The target is a DUF86 domain-containing protein from Cytophagales.

Target sequence: MYNTKNLSYICTMLECIEKIFIYSSNFDNVEDFIWANDQQNYNASWGLLLAIGEESKRLDIALKNEYPQIPWRNIAGMRNFLAHDYRGIDYDLVYEVINNNLPNLKEVLIEMVSKVDYDQSLLRDALDSPYYRHIQYLRNKLHD

Starting nanobody sequence, numbered sequentially: EVQLVESGGGLVQAGGSLRLSCVASGIDFKGAYLAWYRQPPGNERDWVATIVGKHPTYADSVKGRFTVSRDNAKNTLYLQMNSLEPEDTATYYCWDVNTDIWGQGTLVTVSS

Here is the predicted structure of the unmutated complex.
Amino acid sequence: MYNTKNLSYICTMLECIEKIFIYSSNFDNVEDFIWANDQQNYNASWGLLLAIGEESKRLDIALKNEYPQIPWRNIAGMRNFLAHDYRGIDYDLVYEVINNNLPNLKEVLIEMVSKVDYDQSLLRDALDSPYYRHIQYLRNKLHD
Amino acid sequence: EVQLVESGGGLVQAGGSLRLSCVASGIDFKGAYLAWYRQPPGNERDWVATIVGKHPTYADSVKGRFTVSRDNAKNTLYLQMNSLEPEDTATYYCWDVNTDIWGQGTLVTVSS
Repeated sequence: MYNTKNLSYICTMLECIEKIFIYSSNFDNVEDFIWANDQQNYNASWGLLLAIGEESKRLDIALKNEYPQIPWRNIAGMRNFLAHDYRGIDYDLVYEVINNNLPNLKEVLIEMVSKVDYDQSLLRDALDSPYYRHIQYLRNKLHD
Repeated sequence: EVQLVESGGGLVQAGGSLRLSCVASGIDFKGAYLAWYRQPPGNERDWVATIVGKHPTYADSVKGRFTVSRDNAKNTLYLQMNSLEPEDTATYYCWDVNTDIWGQGTLVTVSS
């Protein structure tokens, strides 16, 4: 069982993923997503992708090593993976990451919760917080 | 005003199938974060499935048997339930996470 600190990193990454899904869900194609609302949806999603990358660096390396199918290096280096600057960002790659790669990362993160040693009250208190509104499905773990 | 109305529940034999519907009004359905929950008799509500955009996620207990989907043209969330077992007996609710609005529920009874 991995240290309790990993729980907060996992929950934060999961919440970021769910928000990205919300912000990208109204669009049938990449161009509409990128340009909608003066780029508010895209800019928020981009910031959350970078936050996922930074948070992923905090996970215990041994825990990440149990899931070698996840490209942890690319996630941690999200900015370089997707582009060097604002004008050089590959919008198609961003949209692909959101629709094809984040779902796989989400499934792994949910599984990782079962490998972390945490007090049930810690998870319950986190899920009662408004900061984790979109990961309420983790309440099923409280009865394991 | 936000409203969610579930339908499609009923009595079914073990091994059978049912399809539940949740019709939504008063929300931006295409952008909604929607979930199915169930409450077995005398127990707490349990998460079943979530869908946001194209991204379904399932509780371990229903993976491979249940499918969540949505029809944006009809503002309707669906739960296709196959290979039903007596343990699936519950009142099924849809929930819009962003508005914190629940439907009234639809009862599913699976007989042995």

All structures and shifts in binding described here are predictions, not measurements.

## Trial 1: T57W

The first change, T57W, replaces a CDR2 threonine that hydrogen-bonds to and rests against target K106. Predicted binding is far weaker, and the starting design remains the parent sequence. The variant cannot be placed reliably, perhaps because the indole is too bulky for this polar contact.

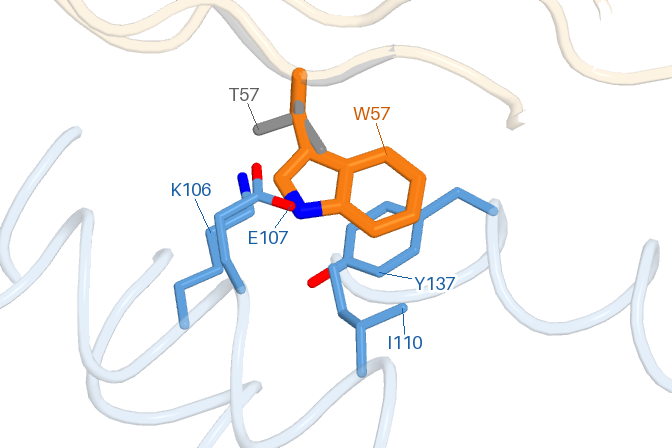
T57W overlaid on the parent pose near target K106, E107, I110 and Y137, with the old side chain gray, the new one orange and target residues blue. The close-ups each come from a single predicted structure, whose polar contacts are dashed; only those that persist from model to model count as bonds in the text.

## Trial 2: K30H and N98Q

K30H alters a CDR1 lysine lying against target N26, while N98Q lengthens a CDR3 asparagine hydrogen-bonded to target H134. Predicted affinity is essentially unchanged, and neither change is kept. H30 adds a hydrogen bond to N26, whereas Q98 only grazes the target, so gain and loss may cancel.

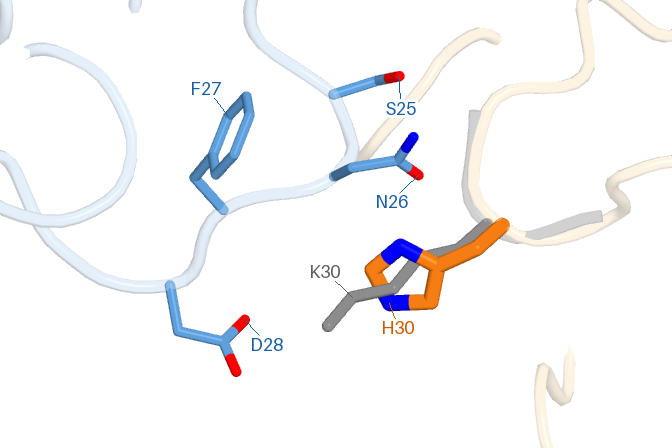
K30H beside target S25, N26, F27 and D28.

## Trial 3: K30T and V52Y

K30T changes the same neighbor of target N26, and V52Y enlarges a CDR2 valine seated against target F21 and I22. The pair scores far below the parent sequence and is discarded. No dependable binding mode emerges. Tyrosine may crowd the hydrophobic patch, although its effect cannot be separated from that of K30T.

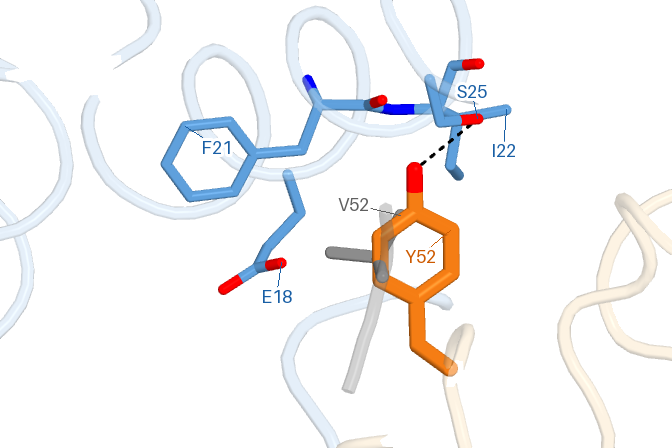
V52Y with target E18, F21, I22 and S25.

## Trial 4: K30Q and Y33D

K30Q, beside target N26, accompanies Y33D in CDR1. The original tyrosine lies against target E18, I22 and H134, hydrogen-bonding to E18 and the H134 backbone. This variant is expected to be a much weaker binder and is dropped. Its placement is uncertain, but losing the ring and bringing a negative charge toward E18 are plausible causes.

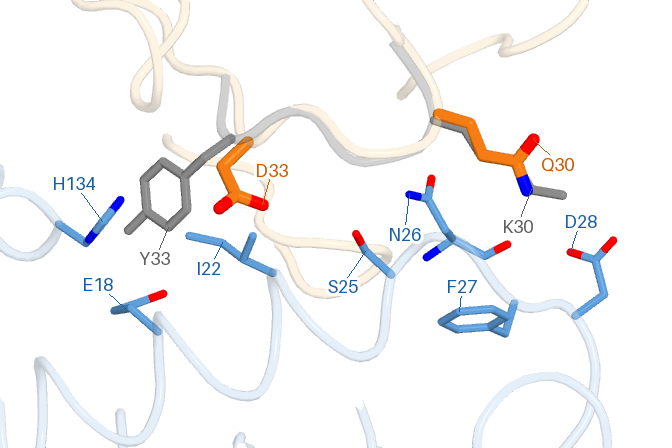
Y33D and K30Q overlaid on the parent pose near target E18, I22, N26 and H134.

## Trial 5: V52S and T57H

V52S shrinks the valine against target F21 and I22, and T57H replaces the threonine bonded to target K106. Predicted binding is about the same, so the parent sequence stands. S52 makes little contact, but H57 keeps the hydrogen bond and reaches target Y137. Elsewhere, the framework trades contact with target N140 for Q136 and R139, and binder Y33 loses its bond to target E18. These exchanges may balance.

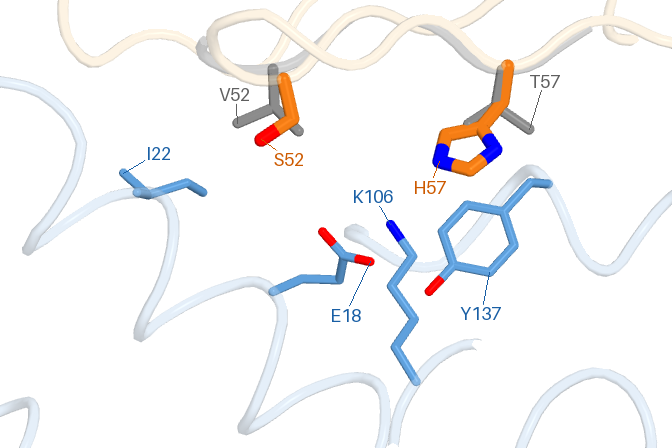
T57H and V52S near target E18, I22, K106 and Y137, with the parent overlaid on the new pose.

## Trial 6: T50L and T57V

T50L replaces a CDR2 threonine that brushes target Y137, while T57V removes the hydroxyl from the partner of target K106. Predicted affinity is much lower, and both changes are set aside. The complex cannot be modelled with confidence. A lost hydrogen bond, crowding by leucine, or both could be responsible.

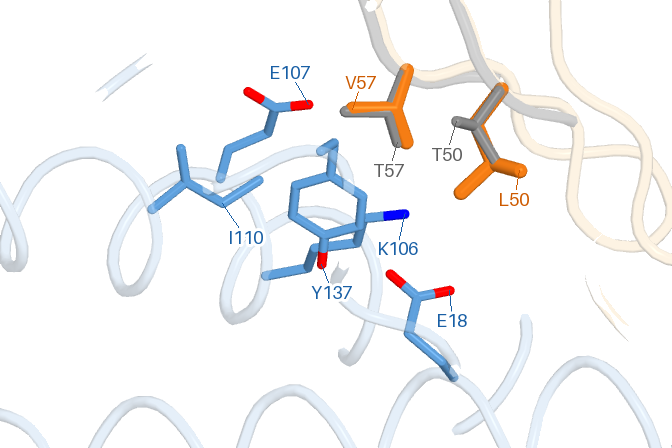
T57V and T50L overlaid on the parent pose near target E18, K106 and Y137.

## Trial 7: N98K

N98K puts lysine in place of the CDR3 asparagine bonded to target H134. The variant scores above the parent sequence and succeeds it. K98 makes a backbone hydrogen bond to target R133 instead, suggesting that the benefit lies in how the loop sits more than in the added charge.

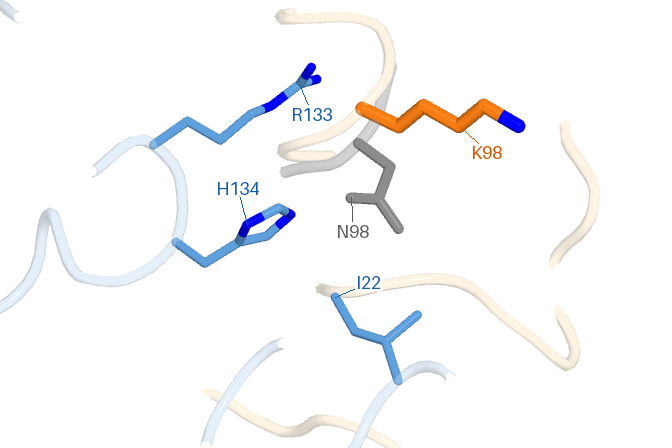
N98K with target I22, R133 and H134.

## Trial 8: G31M and T57D

G31M adds a side chain where CDR1 only skims target I22, S25 and N26, and T57D makes the hydrogen-bonding partner of target K106 acidic. Predicted binding is stronger, and both changes are carried forward.

M31 lies against target Y23, while D57 forms a salt bridge with K106 and contacts target Y137, though it also approaches the like-charged target E18. The pose shifts: binder Y37 and W47 engage target Q136, binder Y58 takes over from W47 in backbone bonding to target N140, and binder K63 loses its salt bridge to target E107. The new charge pair and hydrophobic contact probably outweigh the costs, but this trial cannot apportion the gain.

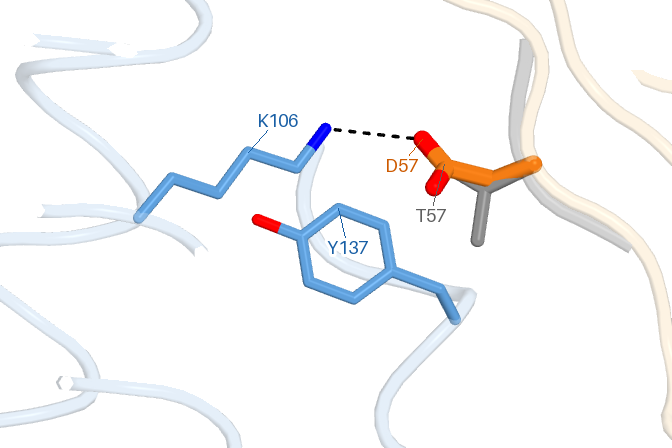
T57D beside target K106 and Y137, with the parent overlaid on the new pose.

## Trial 9: A59R and T99R

A59R replaces a CDR2 alanine at the fringe of target N140, and T99R a CDR3 threonine with no persistent target contact. Predicted affinity is higher, so both arginines enter the parent sequence. R59 still only grazes N140 and R99 finds no stable partner, leaving the gain unexplained by contacts.

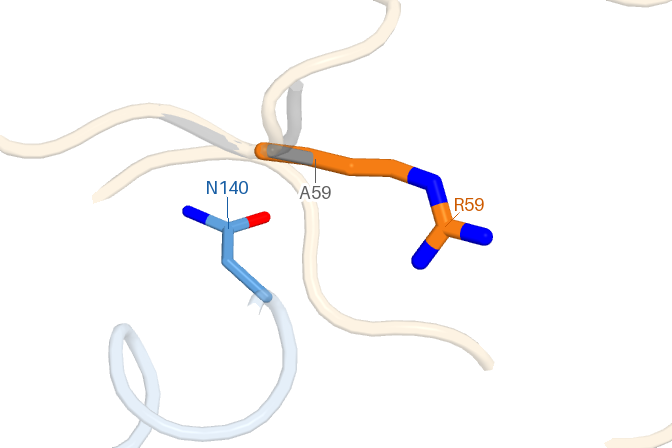
A59R near target N140.

## Trial 10: R59L

R59L exchanges the arginine that brushes target N140 for leucine. The result scores below the parent sequence, and R59 stays. Leucine makes equally marginal contact, so any advantage of arginine may lie in its charge or its suitability for a solvent-facing position.

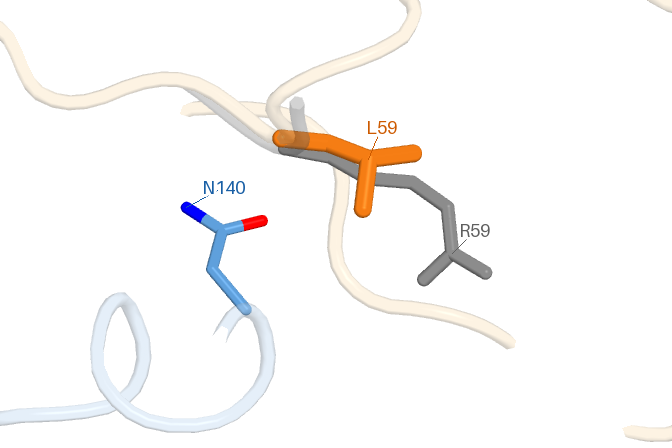
R59L near target N140.

## Trial 11: D57T and R99T

D57T removes the aspartate that pairs with target K106 and touches Y137, while R99T reverts an arginine without a steady partner. A much weaker binder is expected, and neither reversion is kept. T57 scarcely reaches K106 and T99 remains unengaged, making the lost salt bridge the likelier cause.

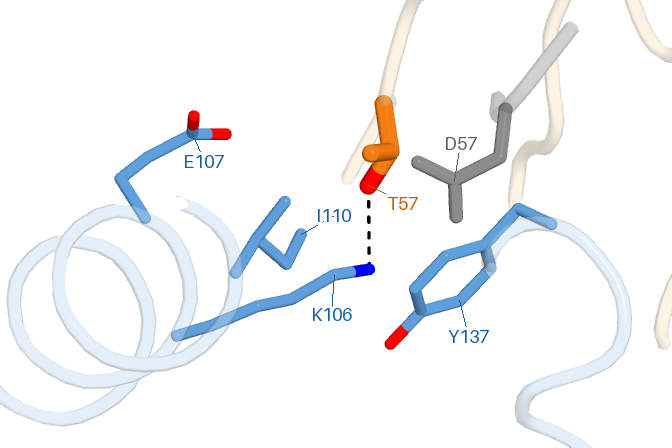
D57T with target K106, E107, I110 and Y137.

## Trial 12: D57T

D57T now alters the salt-bridge partner of target K106 alone. Predicted binding is far weaker, and D57 is retained. Threonine hydrogen-bonds to K106, and binder W47 returns to target N140, but binder M31 leaves target Y23, and binder Y37 and W47 leave target Q136. Aspartate therefore matters in its own right, probably both as a charge partner and by holding the shifted pose.

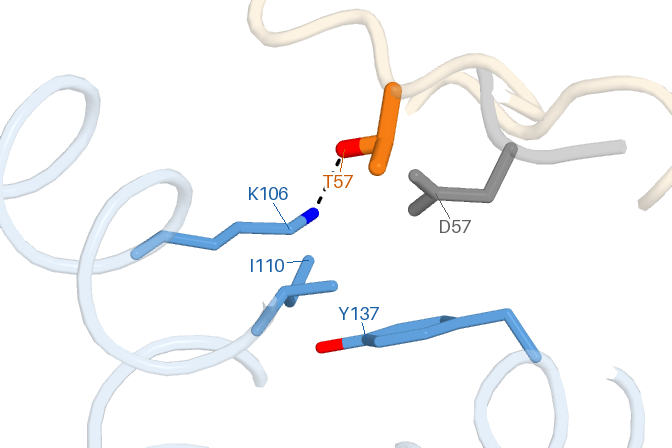
D57T with target K106, I110 and Y137.

## Trial 13: D57I and V97D

D57I replaces the aspartate paired with target K106. V97D alters a CDR3 valine that rests against target R133 and H134 and makes a backbone hydrogen bond to R133. The combination scores far below the parent sequence and is rejected. No reliable pose is found. Losing the salt bridge could suffice, so the effect of V97D itself remains unknown.

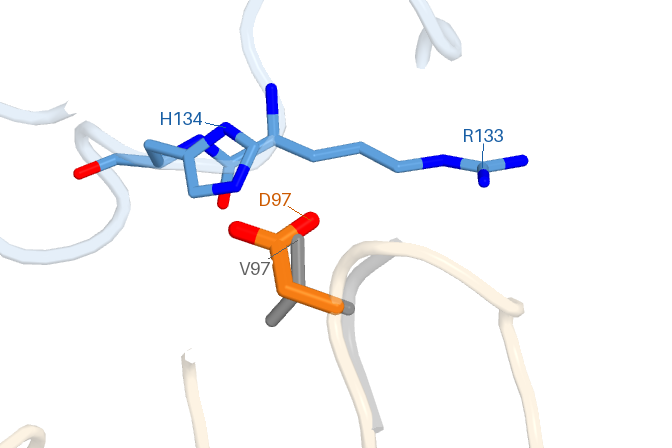
V97D overlaid on the parent pose beside target R133 and H134.

## Trial 14: D100Y

D100Y substitutes an aromatic ring for the CDR3 aspartate that forms a salt bridge with target R133. Predicted affinity is far lower, and D100 stays. The nanobody adopts a different pose, with Y100 against target L7, S8, L122, A126 and Y132 and hydrogen-bonded to the last. These contacts apparently cannot replace the charge pair and the arrangement it supports.

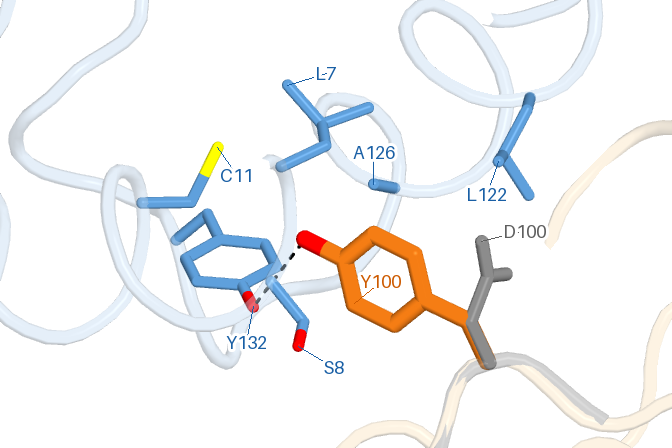
D100Y among target L7, S8, L122, A126 and Y132, with the parent overlaid on the new pose.

## Trial 15: R59A

R59A restores alanine where arginine lightly touches target N140. The variant is expected to be a weaker binder and is not adopted. Because binder R99 is still present, the comparison supports a contribution from R59 itself, although alanine's similarly faint contact offers no explanation.

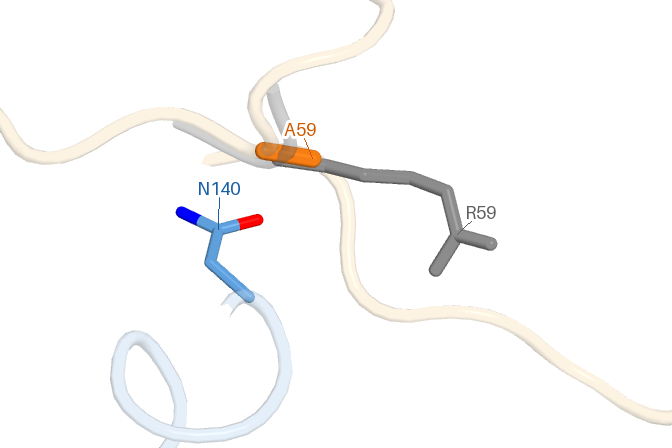
R59A near target N140.

## Trial 16: M31N

M31N replaces the methionine lying against target Y23 with a shorter, polar residue. Predicted binding is weaker, so M31 remains. N31 hydrogen-bonds to target N26 instead, a bond that competes with water and may be worth less than nonpolar contact with the tyrosine.

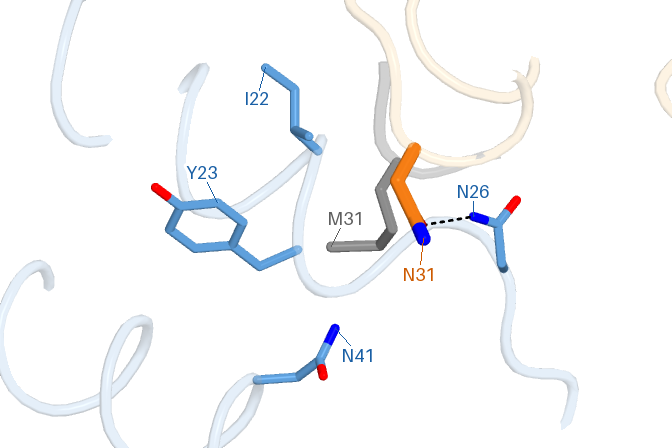
M31N with target I22, Y23, N26 and N41.

## Trial 17: M31N and R59A

M31N and R59A together remove the methionine against target Y23 and the arginine near target N140. The variant scores far below the parent sequence and is discarded. N31 again bonds to target N26, A59 remains peripheral, and binder W95 loses contact with target Q136. The separate penalties appear to accumulate.

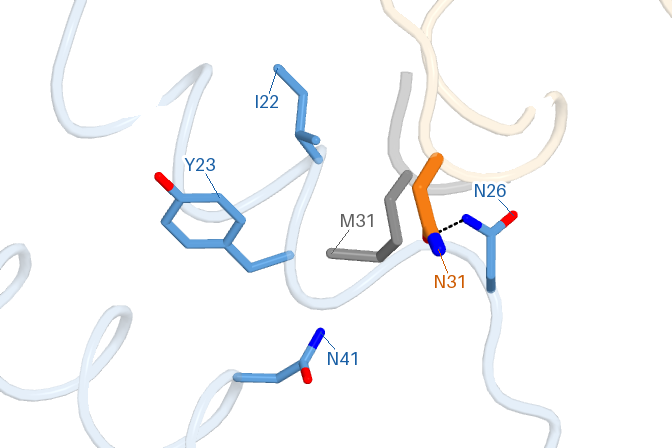
M31N beside target I22, Y23, N26 and N41.

## Trial 18: M31R and R59A

M31R introduces a charge where methionine meets target Y23, and R59A shortens the residue bordering target N140. Predicted affinity is much lower, leaving the parent sequence unchanged. The variant has no trustworthy pose. Its loss exceeds that of R59A alone, suggesting that arginine's length cannot substitute for methionine's nonpolar character.

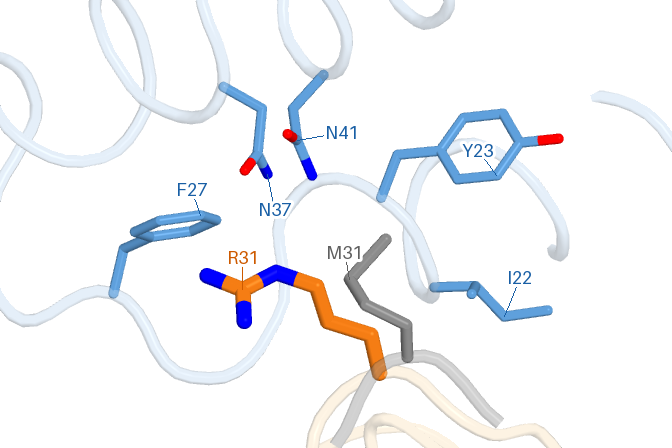
M31R with target I22, Y23, F27, N37 and N41.

## What the predictions favor

The best design carries G31M, T57D, A59R, N98K and T99R. Its predicted binding is far stronger than that of the starting nanobody, and its interface is modelled with moderate confidence.

Final sequence: EVQLVESGGGLVQAGGSLRLSCVASGIDFKMAYLAWYRQPPGNERDWVATIVGKHPDYRDSVKGRFTVSRDNAKNTLYLQMNSLEPEDTATYYCWDVKRDIWGQGTLVTVSS

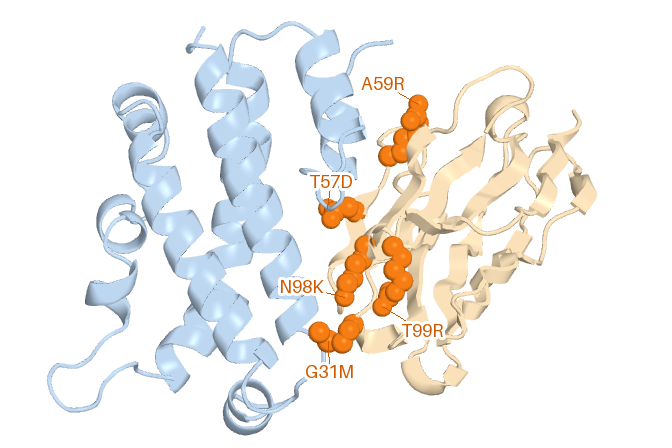
The final complex, with the target pale blue, the binder pale orange and side chains that differ from the start shown as orange spheres.

The predictions favor acidic side chains at binder positions 57 and 100, paired with target K106 and R133, and a flexible nonpolar residue at 31 against target Y23. They also prefer lysine at 98, possibly for loop placement, and arginine at 59, for reasons the contacts do not reveal. A separate benefit from binder R99 is not established.

Aromatic and aliphatic residues carry much of the remaining modelled interface. Binder Y33 and V52 cover target F21, I22 and H134, while binder Y37, W47, W95 and V97 engage target R133, H134, Q136 and Y137.

The predictions argue against removing either salt bridge or placing asparagine or arginine at binder position 31. Aspartate at 33 or 97 and larger side chains at 50 or 52 also look unfavorable, though each appears only alongside another change.